The target was a bacterial HTH hxlR-type domain-containing protein, with this sequence: MRRYANSTSFKRSNCAVACTLDLIGDKWTLLIIRDMFFGKTRYKEFQDSEEGIPTNILTNRLRKLESAGLVAKSPYQKNPVRYEYRLTEAGRSLGPILKSIINWAGEYIPGVRRPKASQTRTTG

The starting binder was a nanobody of 121 residues: QVQLVESGGALVQPGGSLRLSCAASGFEYEIFSTRWYRQAPGKEREWVAGIFTRDGSTSYEDSVKGRFTISRDDARNTVYLQMNSLKPEDTAVYYCAKHAVDDDFEIYEYWGQGTQVTVSS

Modelled complex:
């Protein structure tokens, strides 16, 4: 079941595009989601992405994604407690959006790297 | 058929070194990350280290930083975990896991069978 956690009111309007932007429409949130699709689960792994997300923003966005039900955290260490972050079913449903962004940017933004498979070495 | 095979586990004295290998074959989808985990008897499985295939970035659990190094050999389709300055606390079965994503953004996670590392005096 998909839902917005903790919200029954709209920030600006009930428009689907506006609602989506209110959740994921900043410059960082979709990059975090991208990284989770591609296997990153640990806080430091998100910090190490080439775009250089600031620590305070990363912390805030992970909490927001969890509250929205797009990401779940679970402990992987207890002393001290440390968390891994993984996409929920709802979070994984954003895959087609990422695919569309990549395809559109590859066609219309000069100098953008084409689909990652064509630019990355396969390691098996 | 997908296969992940860990190897290199052995009995070693404290302060010693080992290199674990995670060899992969039969994958249909691009691999985006490889991670090492370990599990000691009676304990929960814990993450050790990871490498992201696209940019080569690496990360390490706090207790292994500076002692363990994850690396890869693209020609052999193999990821390594170099373990130096081994301690009795490192004793565990070590597993590799690989994260794959298909063209429709479906996520697949594959695990090896594990290799035993024992550090004792």

The site centred on the target's helical residues F37 and F38 and the loop that follows, G39 to R42. Around them lay charged target side chains, including R34, E45, R82, R86 and K99. The nanobody met this surface with its three binding loops, CDR1, CDR2 and CDR3, and part of its framework. Residues are numbered sequentially along each chain, without an antibody numbering scheme.

All structures and effects described here were computed, and none was confirmed by experiment. Each variant was made from and compared with the parent sequence, meaning the best design up to that point.

Consider F32Y+E109D, which was predicted to worsen binding greatly. In the parent sequence, F32 of CDR1 rested against target F38, and E109 of CDR3 formed a salt bridge with target R86. The swaps added a hydroxyl to the ring and shortened the acid. Either could have disturbed the fit, but the variant could not be placed reliably on the target, and their effects could not be separated.

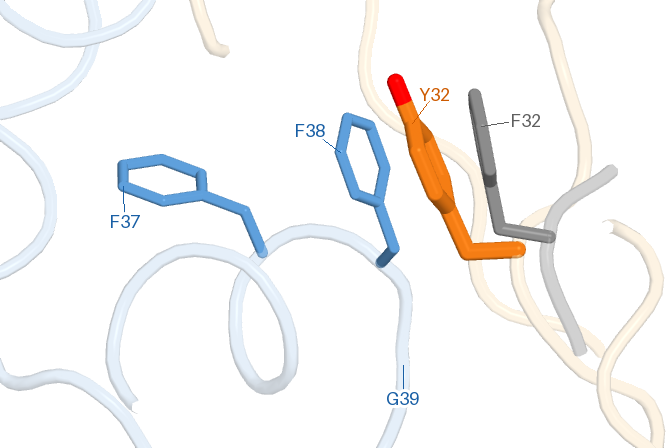
F32Y is laid onto the parent pose near target F37, F38 and G39, with the old side chain gray, the new one orange and target residues blue. These views use one predicted model apiece and draw its polar contacts as dashes; the text counts only contacts that most of the models share.

The R35F+E109L variant was dropped, with far poorer predicted binding. Binder R35 had made a hydrogen bond to the backbone of target G39 and a salt bridge with target E45, while binder E109 had paired with target R86. Hydrophobic replacements could supply none of these interactions, and no dependable bound arrangement emerged.

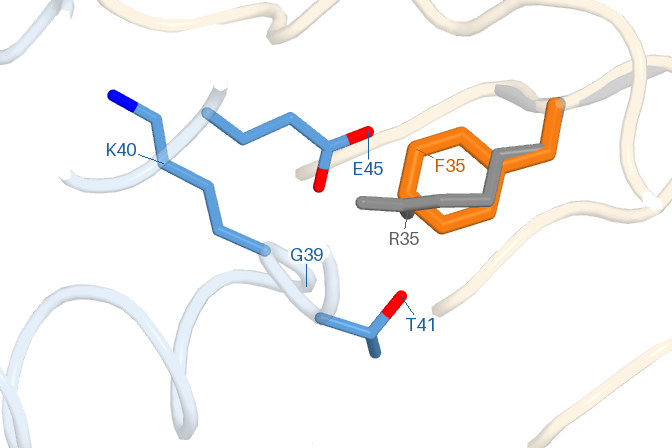
R35F is laid onto the parent pose beside target G39, K40, T41 and E45.

Applied alone, R35N was predicted to be highly detrimental to binding. The model again found no convincing placement. Asparagine is polar, but it is short and uncharged, so it probably could not span target G39 and E45 as arginine had. Reach and positive charge appeared to matter here, despite the like charge of target R42 nearby.

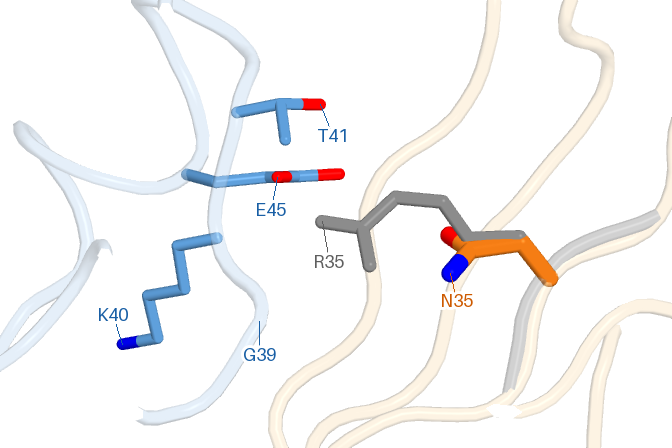
R35N is superimposed on the parent pose with target G39, K40, T41 and E45.

Predicted binding after R54F+D55E was better than that of the parent sequence. In CDR2, R54 had sat near target R34, another positive charge. F54 instead packed against target R34, F38 and P115, and its backbone formed a hydrogen bond with target R113. Binder E55 kept the salt bridge to target K40, touched target R34 and S49, and bonded to the backbone of target E50, although it also approached the target's acidic D35, E50 and E51. Elsewhere, binder H99 lost its hydrogen bond to target G39. Exchanging repulsion for nonpolar packing was a plausible source of the gain, but this variant did not isolate either swap. Both were carried forward.

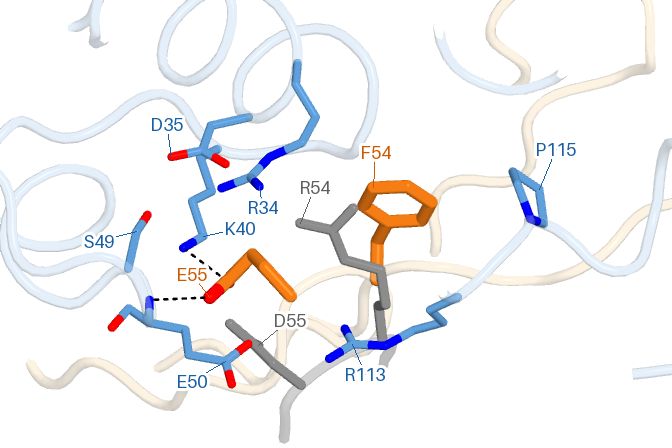
R54F+D55E is shown with the old binder laid onto the new pose, among target R34, D35, K40, S49, E50, R113 and P115.

Consider next S33A, which improved modelled binding. In the parent sequence, this CDR1 serine made a hydrogen bond to the backbone of target F38, whereas alanine only grazed target F38 and G39. However, binder H99 regained its bond to the backbone of target G39. Removing the hydroxyl may have let the neighbouring groups settle more favorably against the target loop. A33 joined the parent sequence.

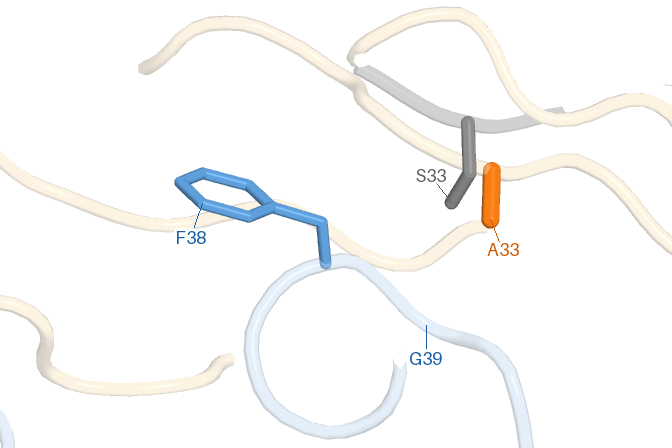
S33A is shown beside target F38 and G39.

The E28Q+H99L variant brought no clear predicted gain or loss. Binder E28 had only brushed target T122, and Q28 had no consistent partner. Binder H99 had bonded to the backbone of target F37 and G39 and lain against target F38 and G39, while leucine simply packed against target F37. The nanobody also adopted a different pose, so the tie was weak evidence that leucine suited the original interface. Neither swap was retained.

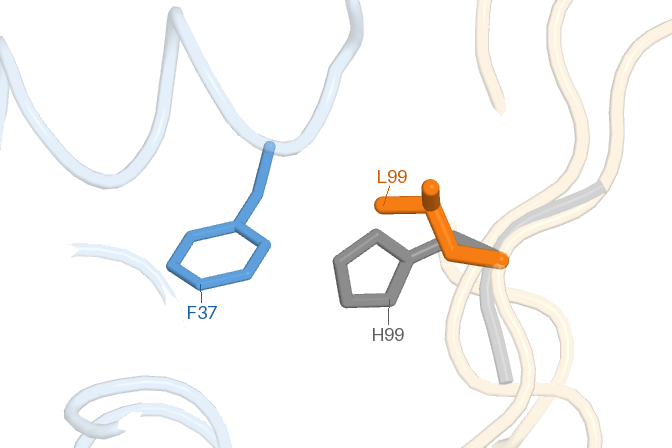
H99L is shown near target F37, with the old binder laid onto the new pose.

Applied to this binder, E55D was predicted to be roughly neutral. The shorter acid kept the salt bridge with target K40, remained near target D35, and traded contact with target R34 for contact with E50. Binder F54 gained packing against target D35 and K40. Either acid seemed adequate, which suggested that the earlier CDR2 gain owed more to position 54. The parent sequence kept E55.

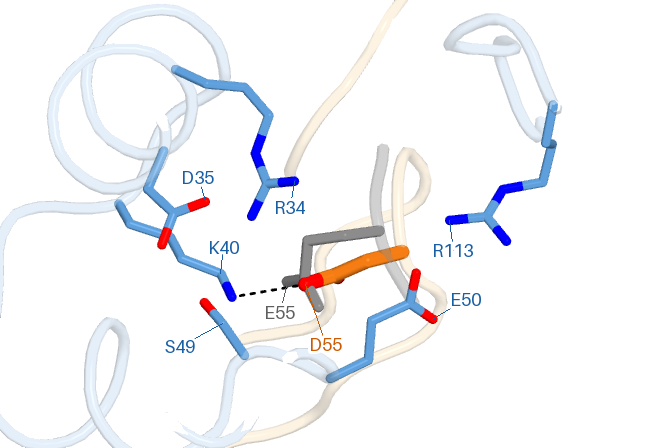
E55D is shown among target R34, D35, K40, S49, E50 and R113.

Computed binding after F52I+S57I was far worse than that of the parent sequence. In CDR2, the ring of F52 had covered target G39, K40 and E45, and S57 had made a hydrogen bond to target K40. Isoleucine offers neither a flat aromatic face nor a hydroxyl. Either loss might have mattered, and there was no trustworthy model of the complex to distinguish them.

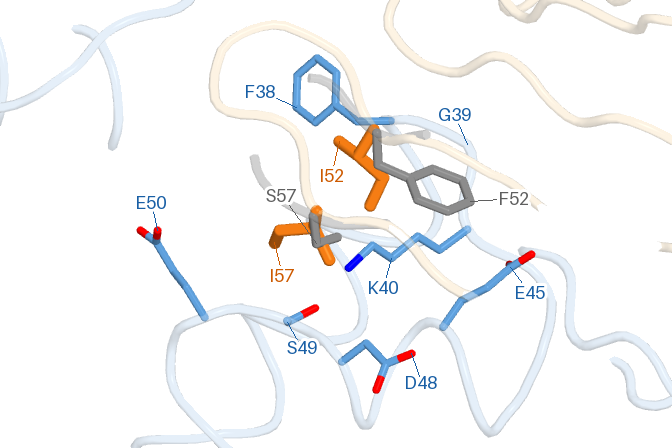
F52I+S57I is laid onto the parent pose near target F38, G39, K40, E45 and D48 to E50.

Consider Y29F, which left predicted binding about where it was. Binder Y29 had leaned on target R121, while phenylalanine made no lasting contact. Elsewhere, binder Y37 gained a hydrogen bond to target R42. The contact at position 29 thus appeared dispensable or readily offset, and the swap was not kept.

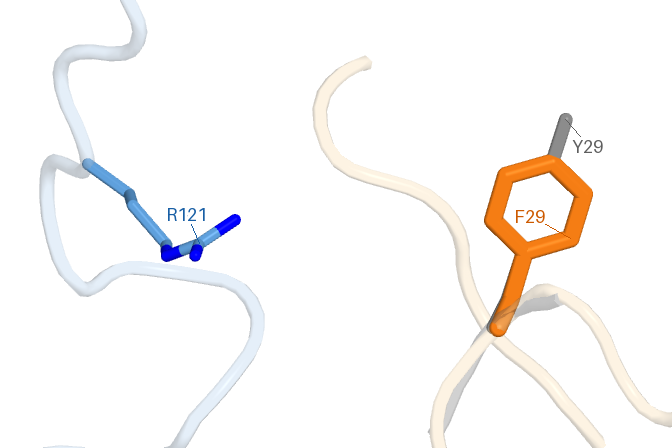
Y29F is shown with target R121.

The V101W variant was discarded, as it was expected to bind far worse. V101 of CDR3 had fitted against target F38, but with tryptophan the nanobody had no well-defined position on the target. The likeliest inference was crowding, since a space suited to a compact valine may have had no room for an indole ring.

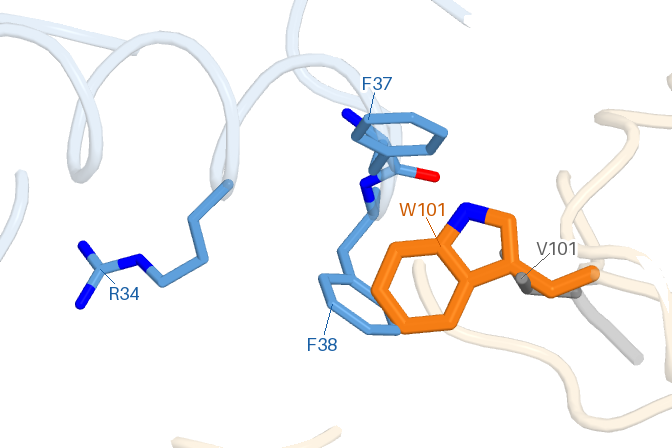
V101W is laid onto the parent pose beside target R34, F37 and F38.

Applied to this binder, F54L was predicted to be beneficial. Leucine preserved the packing against target F38 and P115, while the contact with target R34 and the backbone hydrogen bond to target R113 disappeared. Binder F32 also gained contact with target K116. A smaller hydrophobic side chain may have seated the loops better, even though it touched less of the target itself. L54 was carried into the parent sequence.

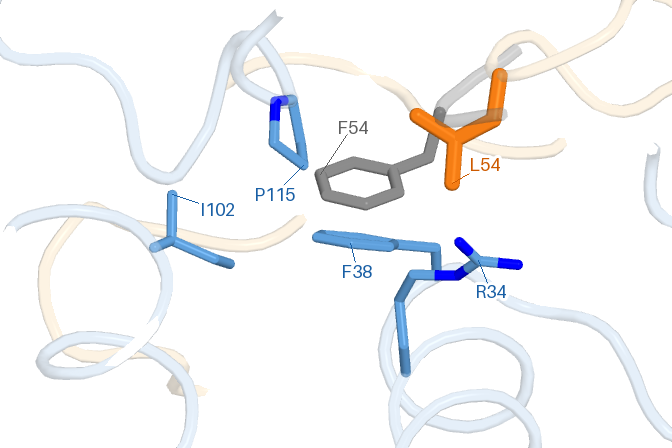
F54L is shown among target R34, F38, I102 and P115.

Modelled binding after H99F was much worse than that of the parent sequence. This CDR3 histidine had packed along target F37, F38 and G39 and made hydrogen bonds to the backbone of F37 and G39. Phenylalanine, which lacks the ring nitrogens, kept only the packing against G39. The pose shifted, and binder A33 and F52 came away from target G39, as did binder F32 from target K116. New contacts, from binder W47 to target E45 and binder S57 to target K40, evidently did not compensate. Histidine's polar ring seemed important for holding the parent pose.

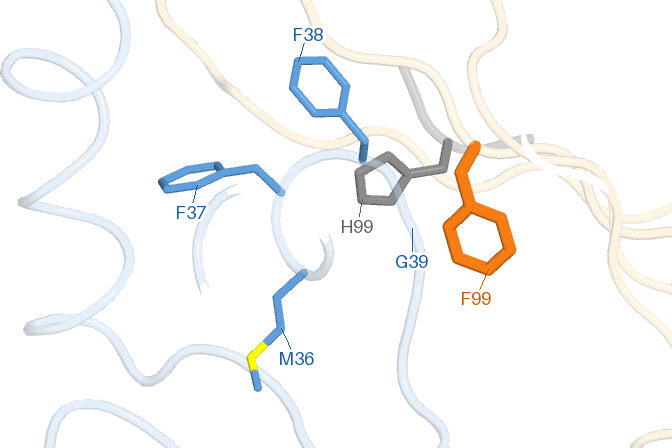
H99F is shown beside target M36, F37, F38 and G39.

Consider I107P, which weakened predicted binding. I107 of CDR3 had nestled against target F37 and R92, whereas proline held no regular contact with the target. Binder F32 again lost target K116, and binder A33 and F52 lost target G39. Besides removing hydrophobic surface, proline restricts the backbone, which might have spread the disturbance beyond its own loop.

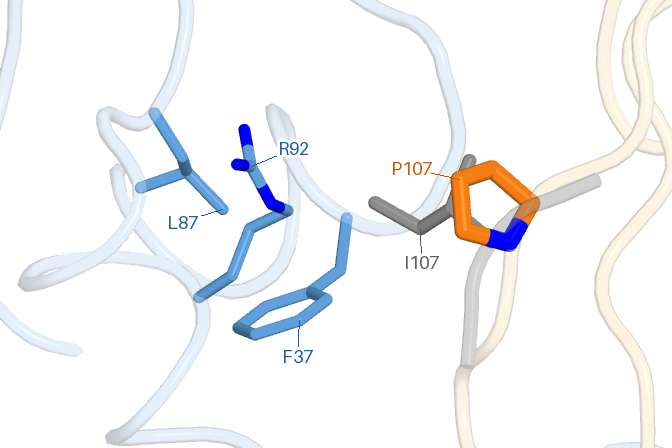
I107P is shown with target F37, L87 and R92.

The S57T variant was set aside, with poorer computed binding. In this parent sequence, S57 only skimmed target K40 and D48, and threonine did the same, so the local contacts did not explain the result. Indirect effects were possible: binder E55 gained a hydrogen bond to target S49 but drew near the like charges of target D35 and E51, and binder F32 lost target K116.

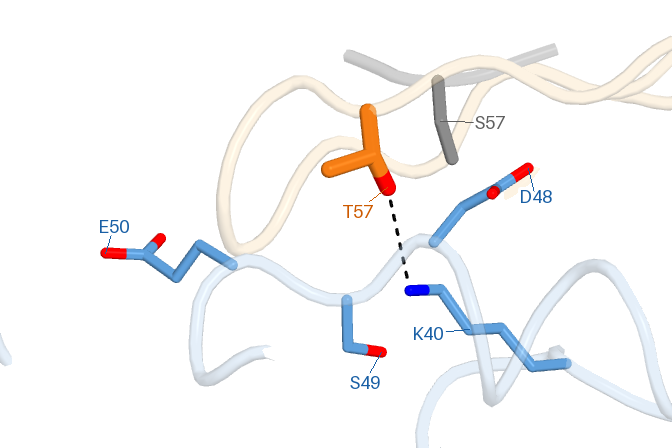
S57T is shown near target K40, D48, S49 and E50.

Applied to this binder, E30D was predicted to make little difference. E30 of CDR1 had touched target K116. Aspartate instead lay against target A117 and T120 and engaged target R121 through a salt bridge and a hydrogen bond to its backbone. The backbones of binder F27 and I31 also bonded to target T122 and S118, respectively. Meanwhile, binder A33 lost target G39 and binder L54 lost target P115. The new contacts near the target's C-terminus may have been worth little, or been cancelled by these losses. E30 stayed.

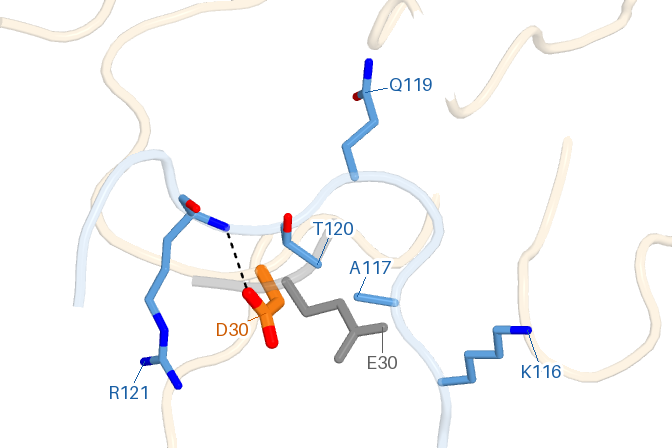
E30D is shown with target K116, A117, Q119, T120 and R121.

Predicted binding after H99L alone was far worse than that of the parent sequence. Leucine could not reproduce histidine's hydrogen bonds to the backbone of target F37 and G39, and no reliable pose was found. The same swap had been tolerated alongside E28Q, when the binder still carried F54 and took up a different pose. That tolerance therefore appeared to depend on the surrounding sequence, perhaps through access to another way of docking.

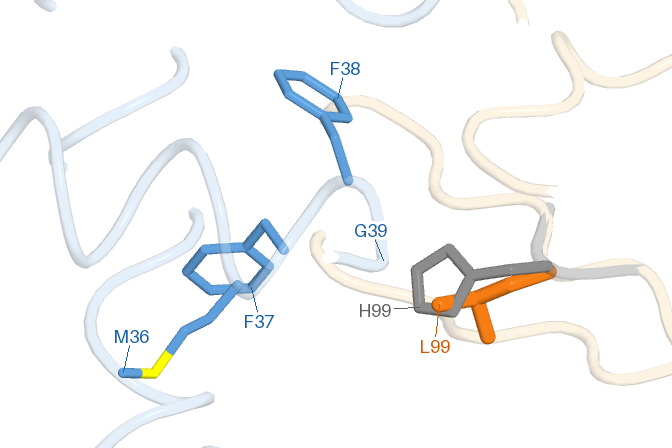
H99L is laid onto the parent pose beside target M36, F37, F38 and G39.

Consider D103E, which left computed binding essentially unchanged. With either acid, this CDR3 position used its backbone to make a hydrogen bond to target K99. Such a contact need not depend on side-chain length, which probably explained the tie. The parent sequence kept D103.

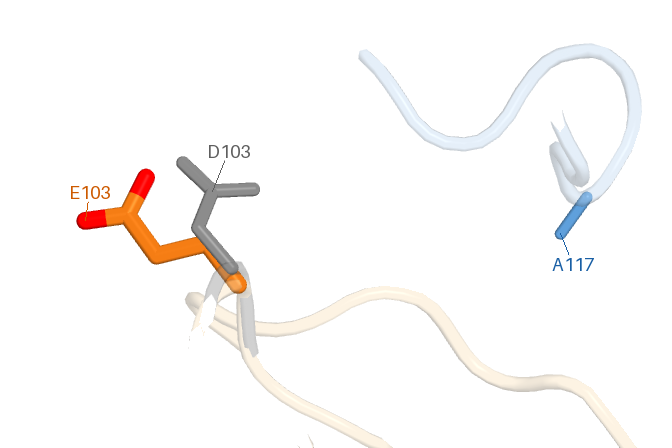
D103E is shown near target A117.

The best design in the series carried S33A+R54L+D55E relative to the start: QVQLVESGGALVQPGGSLRLSCAASGFEYEIFATRWYRQAPGKEREWVAGIFTLEGSTSYEDSVKGRFTISRDDARNTVYLQMNSLKPEDTAVYYCAKHAVDDDFEIYEYWGQGTQVTVSS

It was predicted to bind far better than the starting nanobody, although its interface was modelled with only moderate confidence.

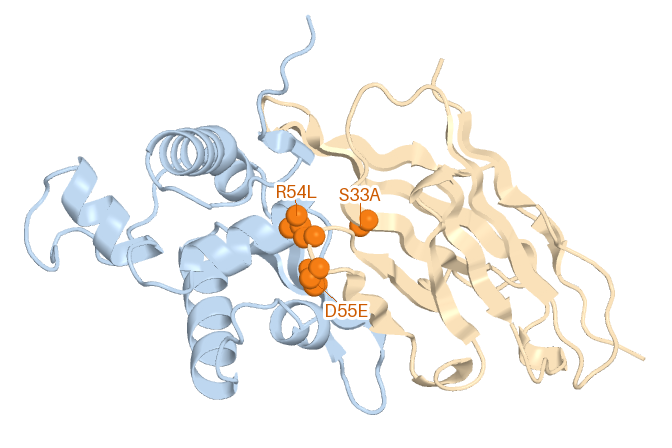
The whole final complex is shown with the target pale blue, the binder pale orange and the side chains changed by S33A+R54L+D55E as orange spheres.

Overall, the predictions favored a binder that surrounded target F37 and F38 with well-fitted hydrophobic side chains and made hydrogen bonds to the backbone there and at G39. Binder F32, L54, V101, F105 and I107 supplied the packing, with F52 covering the adjacent target loop. Binder H99 and R35 supplied the bonds to the backbone, and R35 also paired with target E45. Size mattered, with alanine preferred to serine at binder position 33 and leucine to phenylalanine at 54. Around this centre, binder E55, D62, D104 and E109 paired with target K40, R82, K99 and R86, respectively, and either acid served at binder positions 55 and 103. The evidence was weaker for binder F32, F52 and E109, which changed only alongside other swaps, and rested on contacts alone for D62, D104 and F105.

The predictions argued against giving up the long, positive side chain at binder position 35 or the hydrogen-bonding ring at 99. They also disfavored tryptophan at 101, proline at 107, threonine at 57 and, less directly, a positive charge at 54. Added contacts with the target's C-terminal end brought no predicted advantage.